How can a small helical protein hold on to a surface that mixes oily rings with charged side chains and exposed backbone? Nonpolar groups tend to gain from being covered, while polar groups give up water when buried and usually need a partner in return. This is the problem posed by a site on the transcriptional regulatory protein DegU from Oceanobacillus, and the binder here is a 75-residue minibinder. All structures and binding changes below are computed predictions, not laboratory observations.

Target sequence: MSMTPTSNSTLNFIDAFTLSEKTNLNISILSLRDLDDFQLDSSNIPDLIMIPIYQYNDITRILEQEQLKDVKIAIILPNLHMKDIIRLYEFDIDGYFVKNMSLNEIISGIRFINEGCIYVYPELAKALHDEFLTLSSTLQSRPDGLLTKREWDVLLEISRGNNNEIIANNLEISDKTVKNHVTTVLRKLNVNDRTNAMLLAYRKGWI

Starting binder sequence: SEDKAFVEEKLKKAKELAAMPNPDEDEVKRELALISKMIQKLLADGNADPEVLMLAFSAYAIALRTLKKVLKANQ

Predicted complex (target, then binder):
């Protein structure tokens, strides 16, 4: 059934009841319109409150609510195309859902949050990770004591997919010297070829 | 699986760093890079276990949040 909005009270009640039943948790769905008049019942605190948002400032409004500071909060984004999406991690939010998720995906996310994790809808997480790759270009770390500086430079060039001629040109050394470094790198890493050298460095967190 | 065990270890470490009052900036950066590289591997596989990927994204979110807090505090 395509989603047709009714009143927020009716939709939230029905969806929250279904989510609570299927997760065996106390789930509430709260609209931003209701946020200003909302009063948390201290005798019946939800396990999770889910809140649809439309812009980043909405998250600030939610987190300014003193009564919510000890309650797990998930937000429901309208889509995946918000500008500067990496800003989402600046907020202390337990879950990042998207409006068009299936029921099974939502249930899995709720259970994940209940286990003490931060849930991020996978396509949203991919977008955030892509922005992180730009930021993390400075997070590479050379393994101490295993590779010399030149051997490390050669491994980096291999990871960029460069052949020995290109490596020689980029590092301003001879082809013969590159071949010797490649051989030494493979031996020191105890791998059979350049692809396995790159995969090993990736698994070890050097690149 | 081996990937799951690695990701669970990274999630635990990310939580530990996030709980520290003054975590080391370089250590947080190194952990974030390790998590990012595992995410790249899992996504490239195309058949990665969805649970492992979810755990990796959780570890990533925690570590990135920690890094942003550390960078802000060091201004």
């Amino acid at each position: 059934m395509s989603m047709t909005p009714t009143s927020n009270s009716t939709l939230n009640f029905i969806d929250a009841f279904t989510l609570s039943e299927k997760t065996n948790l106390n789930i509430s769905i709260l609209s931003l319109r209701d946020l200003d008049d909302f009063q948390l019942d201290s005798s019946n605190i939800p396990d999770l409150i889910m809140i649809p948002i439309y812009q980043y400032n909405d998250i600030t409004r939610i987190l300014e609510q003193e009564q919510l500071k000890d309650v797990k909060i998930a937000i429901i984004l309208p889509n995946l195309h918000m500008k500067d999406i990496i800003r989402l991690y600046e907020f202390d939010i337990d879950g990042y859902f998207v409006k068009n998720m299936s029921l099974n995906e939502i249930i899995s996310g709720i259970r994940f949050i209940n286990e003490g994790c931060i849930y991020v809808y996978p396509e949203l997480a991919k977008a955030l990770h892509d922005e992180f790759l730009t930021l993390s270009s400075t997070l590479q770390s050379r393994p101490d004591g295993l590779l010399t500086k030149r051997e490390w430079d050669v491994l980096l060039e291999i990871s960029r997919g460069n052949n020995n001629e290109i490596i020689a040109n980029n590092l301003e050394i001879s082809d013969k010297t590159v071949k010797n470094h490649v051989t030494t790198v493979l031996r020191k890493l105890n791998v059979n070829d350049r692809t396995n050298a790159m995969l090993l460095a990736y698994r070890k967190g050097w690149i | 699986s081996e990937d799951k065990a690695f990701v669970e270890e990274k999630l635990k470490k990310a939580k530990e760093l996030a709980a520290m009052p003054n975590p080391d900036e370089d250590e947080v950066k190194r952990e974030l890079a390790l998590i990012s590289k595992m995410i790249q591997k899992l996504l490239a596989d195309g058949n990665a276990d969805p649970e492992v990927l979810m755990l990796a994204f959780s570890a990533y979110a925690i570590a990135l949040r920690t890094l942003k807090k550390v960078l802000k505090a060091n201004q």

The binder meets the target mainly through its second and third helices. Each design makes one mutation in the running best, which at first is the starting binder.

Q: How does A to S at position 48 fare against the running best?

A: It is predicted to fare about equally. Neither residue makes lasting contact with the target from this binder loop, and the mutation is not kept.

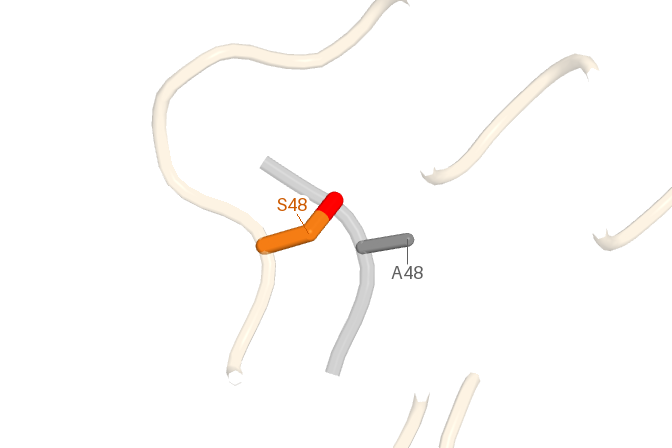
A to S at position 48, with the old side chain gray and the new one orange; target residues, blue in close-ups, are too distant to appear here. Throughout, dashed lines are the polar contacts of just the one model drawn; a bond that most other predictions lack is treated as absent in the text.

Q: Suppose the mutation is R to D at position 65. Would this make a poorer binder?

A: Yes, a far poorer one is predicted. On the third helix, binder R65 forms a salt bridge with target D92 and hydrogen bonds to target Y96 and the backbone of F91 and I93. With aspartate, the binder cannot be placed reliably. A short acid plausibly leaves this space unfilled and repels D92. R65 stays.

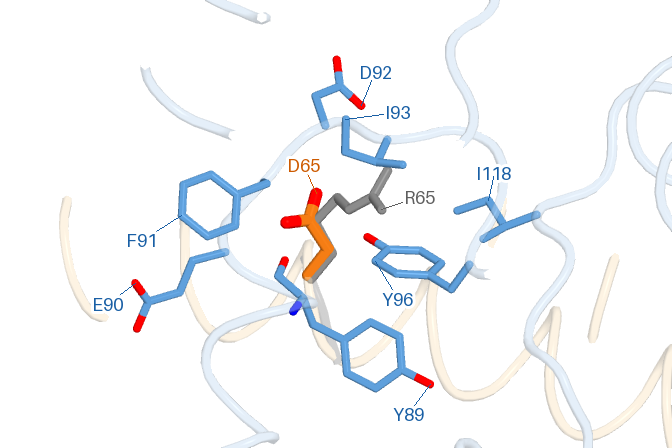
R to D at position 65, overlaid on the earlier pose, with target F91, D92, I93 and Y96.

Q: Up, down or flat: how does K to F at position 37 affect predicted binding?

A: Flat. The binder's lysine, on the second helix, has no regular partner. Phenylalanine reaches target S159 and M198 in a shifted pose, but new contacts need not bring a net gain. K37 stays.

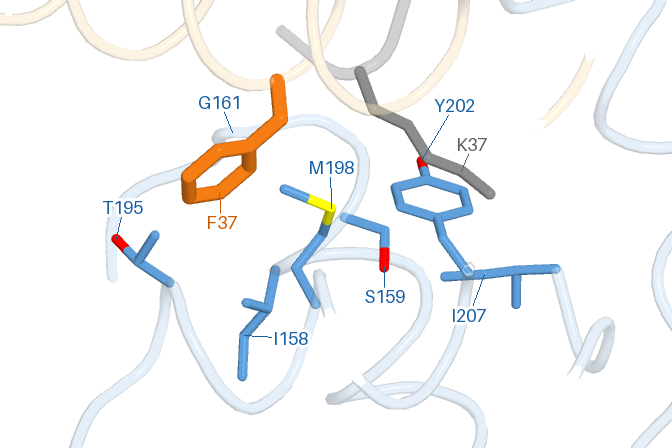
K to F at position 37, with target S159, M198 and Y202.

Q: Could A to S at position 44 give the binder a tighter hold?

A: No, the modelled hold stays similar. Neither side chain engages the target consistently. Elsewhere, binder K68 comes to rest against target E90, but the running best is unchanged.

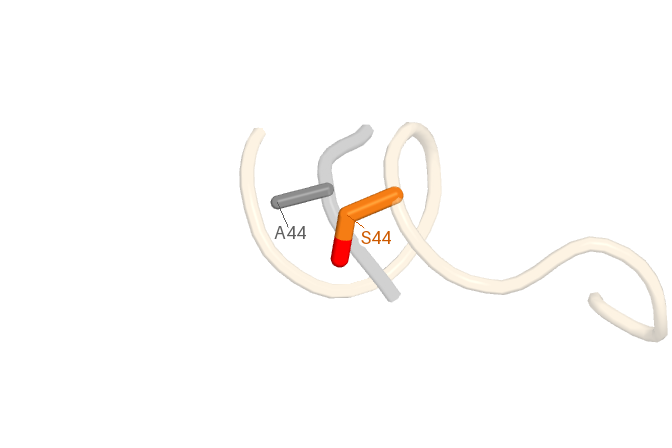
A to S at position 44, with no target residue near enough to draw.

Q: How does L to M at position 64 fare against the running best?

A: It is predicted to fare better. Both residues lie against target Y89 and F132 from the third helix, and binder K68 again picks up target E90. Since that extra contact accompanies no gain in the previous design, a likelier explanation is that the longer, more flexible methionine settles more easily beside the rings. This design becomes the running best.

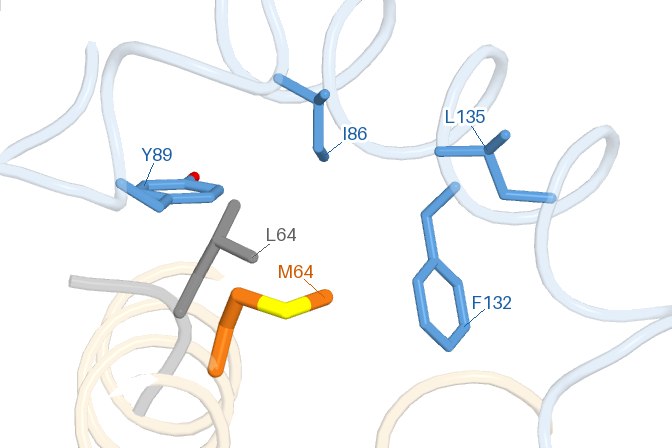
L to M at position 64, with target I86, Y89, F132 and L135.

Q: Suppose the design carries R to A at position 65. Would it become a poorer binder?

A: Yes, it is computed to be far poorer. Alanine cannot reproduce the arginine's bonds to target F91, D92, I93 and Y96, and no trustworthy pose emerges. Since alanine is uncharged, lost reach and bulk may be enough to do the damage. R65 is retained.

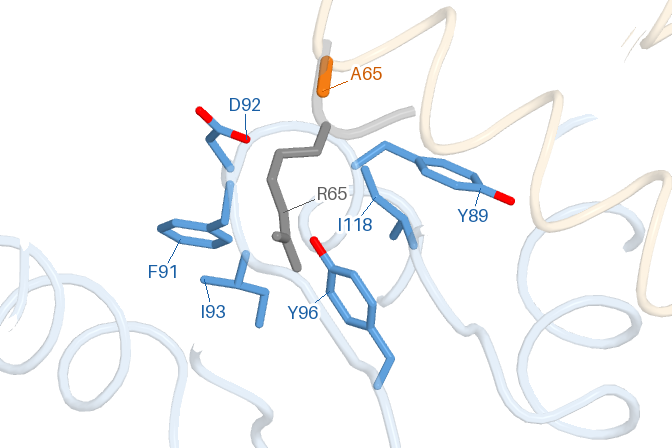
R to A at position 65, with target F91, D92, I93 and Y96.

Q: Does Y to F at position 60 send predicted binding up, send it down or leave it flat?

A: Up, by a large margin. Both rings sit among target Y89, H129 and F132, so the contacts alone do not explain the gain. The mutation removes only a hydroxyl, which may be costly to bury without a hydrogen-bond partner. F60 joins M64 in the running best.

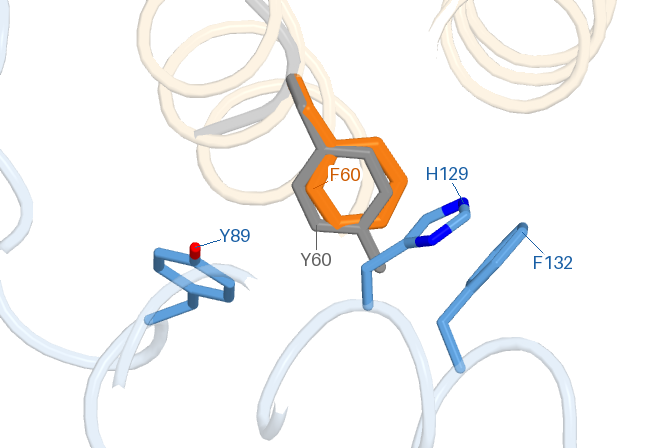
Y to F at position 60, the old binder overlaid on the new pose, with target Y89, H129 and F132.

Q: Could L to W at position 55 tighten the binder's hold?

A: No, a similar hold is expected. Leucine on the third helix already leans on target F112, and the larger tryptophan finds no further partner. L55 stays.

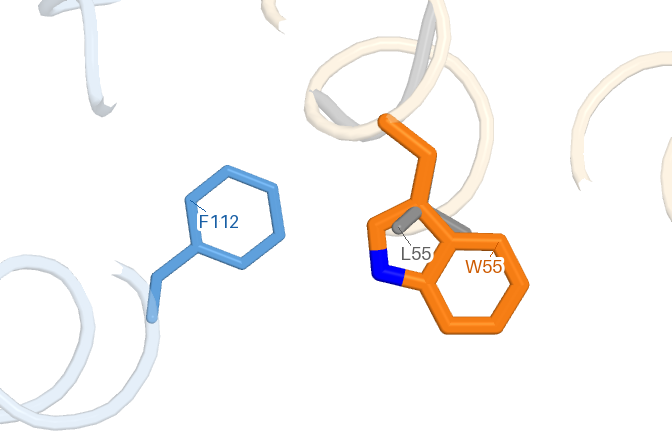
L to W at position 55, the old binder overlaid on the new pose, with target F112.

Q: Briefly, how does K to R at position 37 compare with the running best?

A: The two fare about equally in the prediction. Arginine, like lysine, finds no stable contact here. The binder shifts and its Q40 gains contact with target H129, without evident benefit. The mutation is left behind.

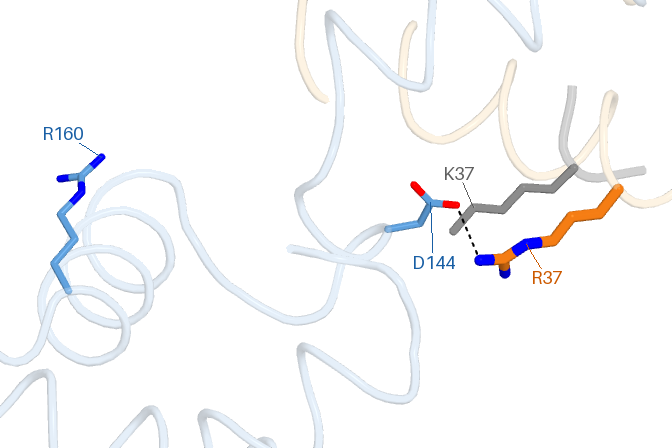
K to R at position 37, with target D144 and R160.

Q: Suppose R to L at position 65 is present. Would the binder be poorer?

A: No, it is predicted to be about as good as before. The arginine's salt bridge and hydrogen bonds disappear, and leucine instead meets target Y89 in an altered pose. Those polar bonds therefore seem replaceable, at least with binder F60 and M64 present. Leucine may compensate with nonpolar bulk that alanine and aspartate lack. The running best keeps R65.

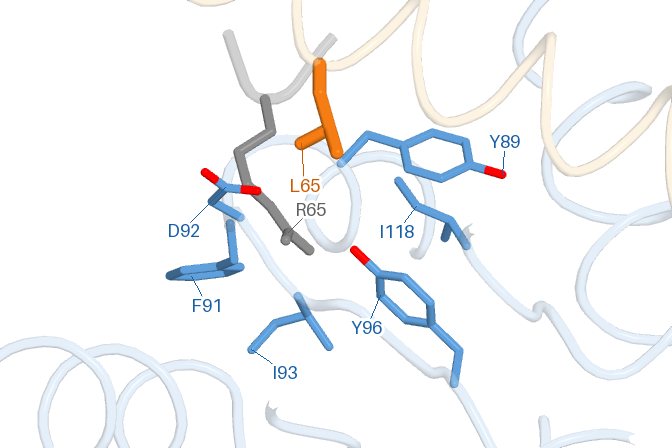
R to L at position 65, with target Y89, D92, Y96 and I118.

Q: Up, down or flat: what does F to R at position 57 do to computed binding?

A: Flat. The third-helix phenylalanine touches target A125 and K126, whereas arginine keeps only A125, and binder L43 also loses K126. These losses appear to be tolerated, but the mutation is not carried forward.

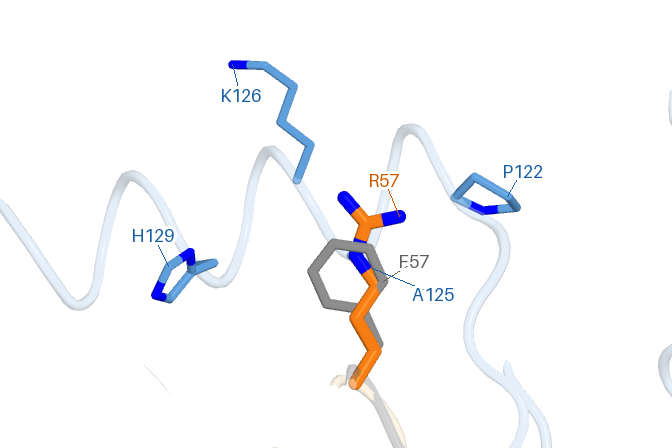
F to R at position 57, with target P122, A125, K126 and H129.

Q: Could F to W at position 60 give a tighter hold on the target?

A: No, the predicted hold is far looser. Tryptophan keeps target Y89, H129 and F132 and adds L128, but the binder moves. Although its F57 gains target H129, its M64 leaves target Y89 and its R65 loses the hydrogen bond to target Y96. The double ring is probably too large and unsettles its neighbours. F60 stays.

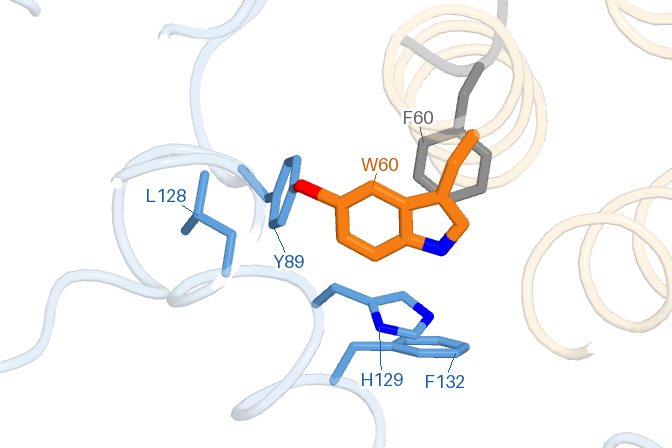
F to W at position 60, with target Y89, L128, H129 and F132.

Q: How does the design with K to F at position 68 fare against the running best?

A: It fares better in the prediction. The binder's lysine touches only target E90, while phenylalanine also covers I86 and Y89. The ring likely extends the third helix's nonpolar face over these side chains. F68 is carried into the running best.

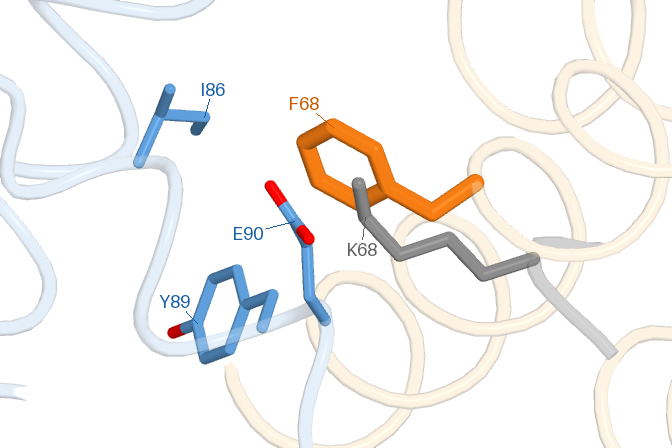
K to F at position 68, with target I86, Y89 and E90.

Q: Suppose the mutation is F to Y at position 57. Would binding suffer?

A: No, modelled binding is about as good as before. Tyrosine keeps target A125 and K126, though the pose changes and binder L43 parts from K126. A hydroxyl seems to matter much less here than at binder position 60. F57 remains.

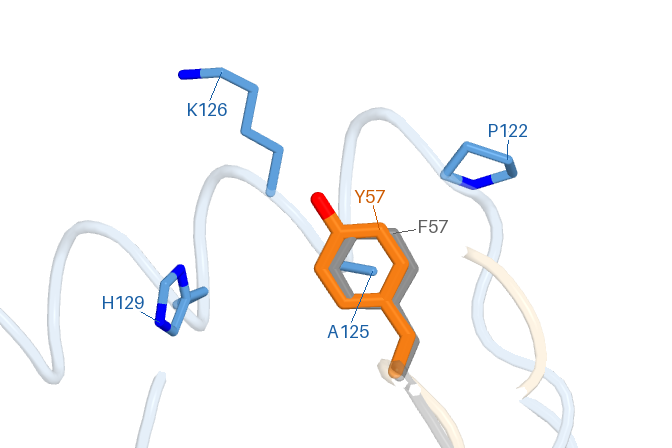
F to Y at position 57, with target P122, A125, K126 and H129.

Q: Up, down or flat: where does I to A at position 39 take predicted binding?

A: Flat. Isoleucine on the second helix rests on target H129, which alanine only grazes, and binder F57 loses target K126. These contacts apparently contribute little on balance. The running best keeps I39.

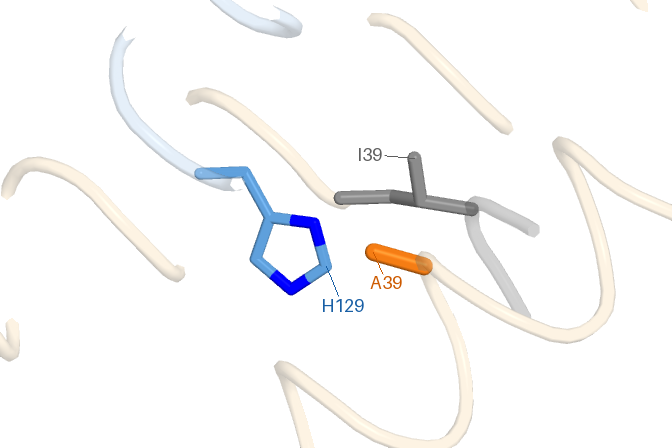
I to A at position 39, with target H129.

Q: Could M to E at position 64 strengthen the hold?

A: No, the computed hold stays similar. Methionine now contacts target I86, Y89 and F132, and glutamate retains I86 and Y89 as the binder repositions. Its flexible carbon stem may stand in for methionine's, suggesting that shape matters here alongside oiliness. M64 stays.

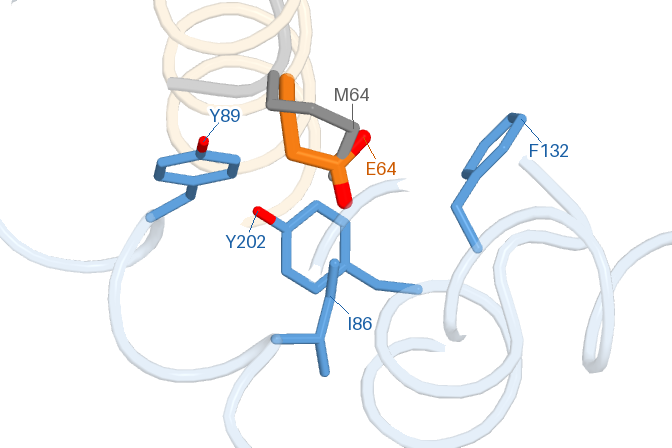
M to E at position 64, the old binder overlaid on the new pose, with target I86, Y89, F132 and Y202.

The best design overall combines L to M at position 64, Y to F at position 60 and K to F at position 68. It is predicted to bind far better than the start, and its interface is modelled with confidence.

Final binder sequence: SEDKAFVEEKLKKAKELAAMPNPDEDEVKRELALISKMIQKLLADGNADPEVLMLAFSAFAIAMRTLFKVLKANQ

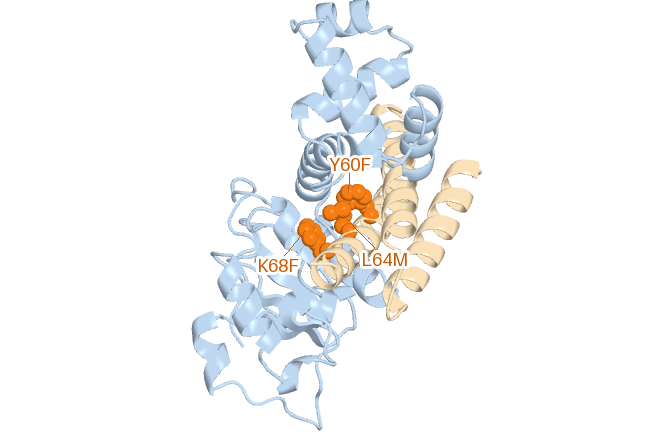
The final complex, with the target pale blue, the binder pale orange and the side chains that differ from the start as orange spheres.

The predictions favor a third helix that lays well-fitted side chains over target I86, Y89, H129 and F132. Binder position 60 is selective, preferring phenylalanine strongly to tyrosine or tryptophan. Position 64 favors flexible methionine over leucine and tolerates glutamate, while position 68 favors phenylalanine over lysine. Position 65 seems to need a substantial side chain, either arginine bonding around target D92 or leucine against target Y89.

Around this core, binder M54, L55 and S58 cover target F112, binder A61 and I62 meet target I118, and binder K15, S36, S58 and K72 supply polar links. Of these, only position 55 is varied. The mutations at binder positions 37, 39, 44, 48, 55 and 57 make little predicted difference. What the predictions advise against is a hydroxyl or larger ring at position 60, and alanine or aspartate at position 65.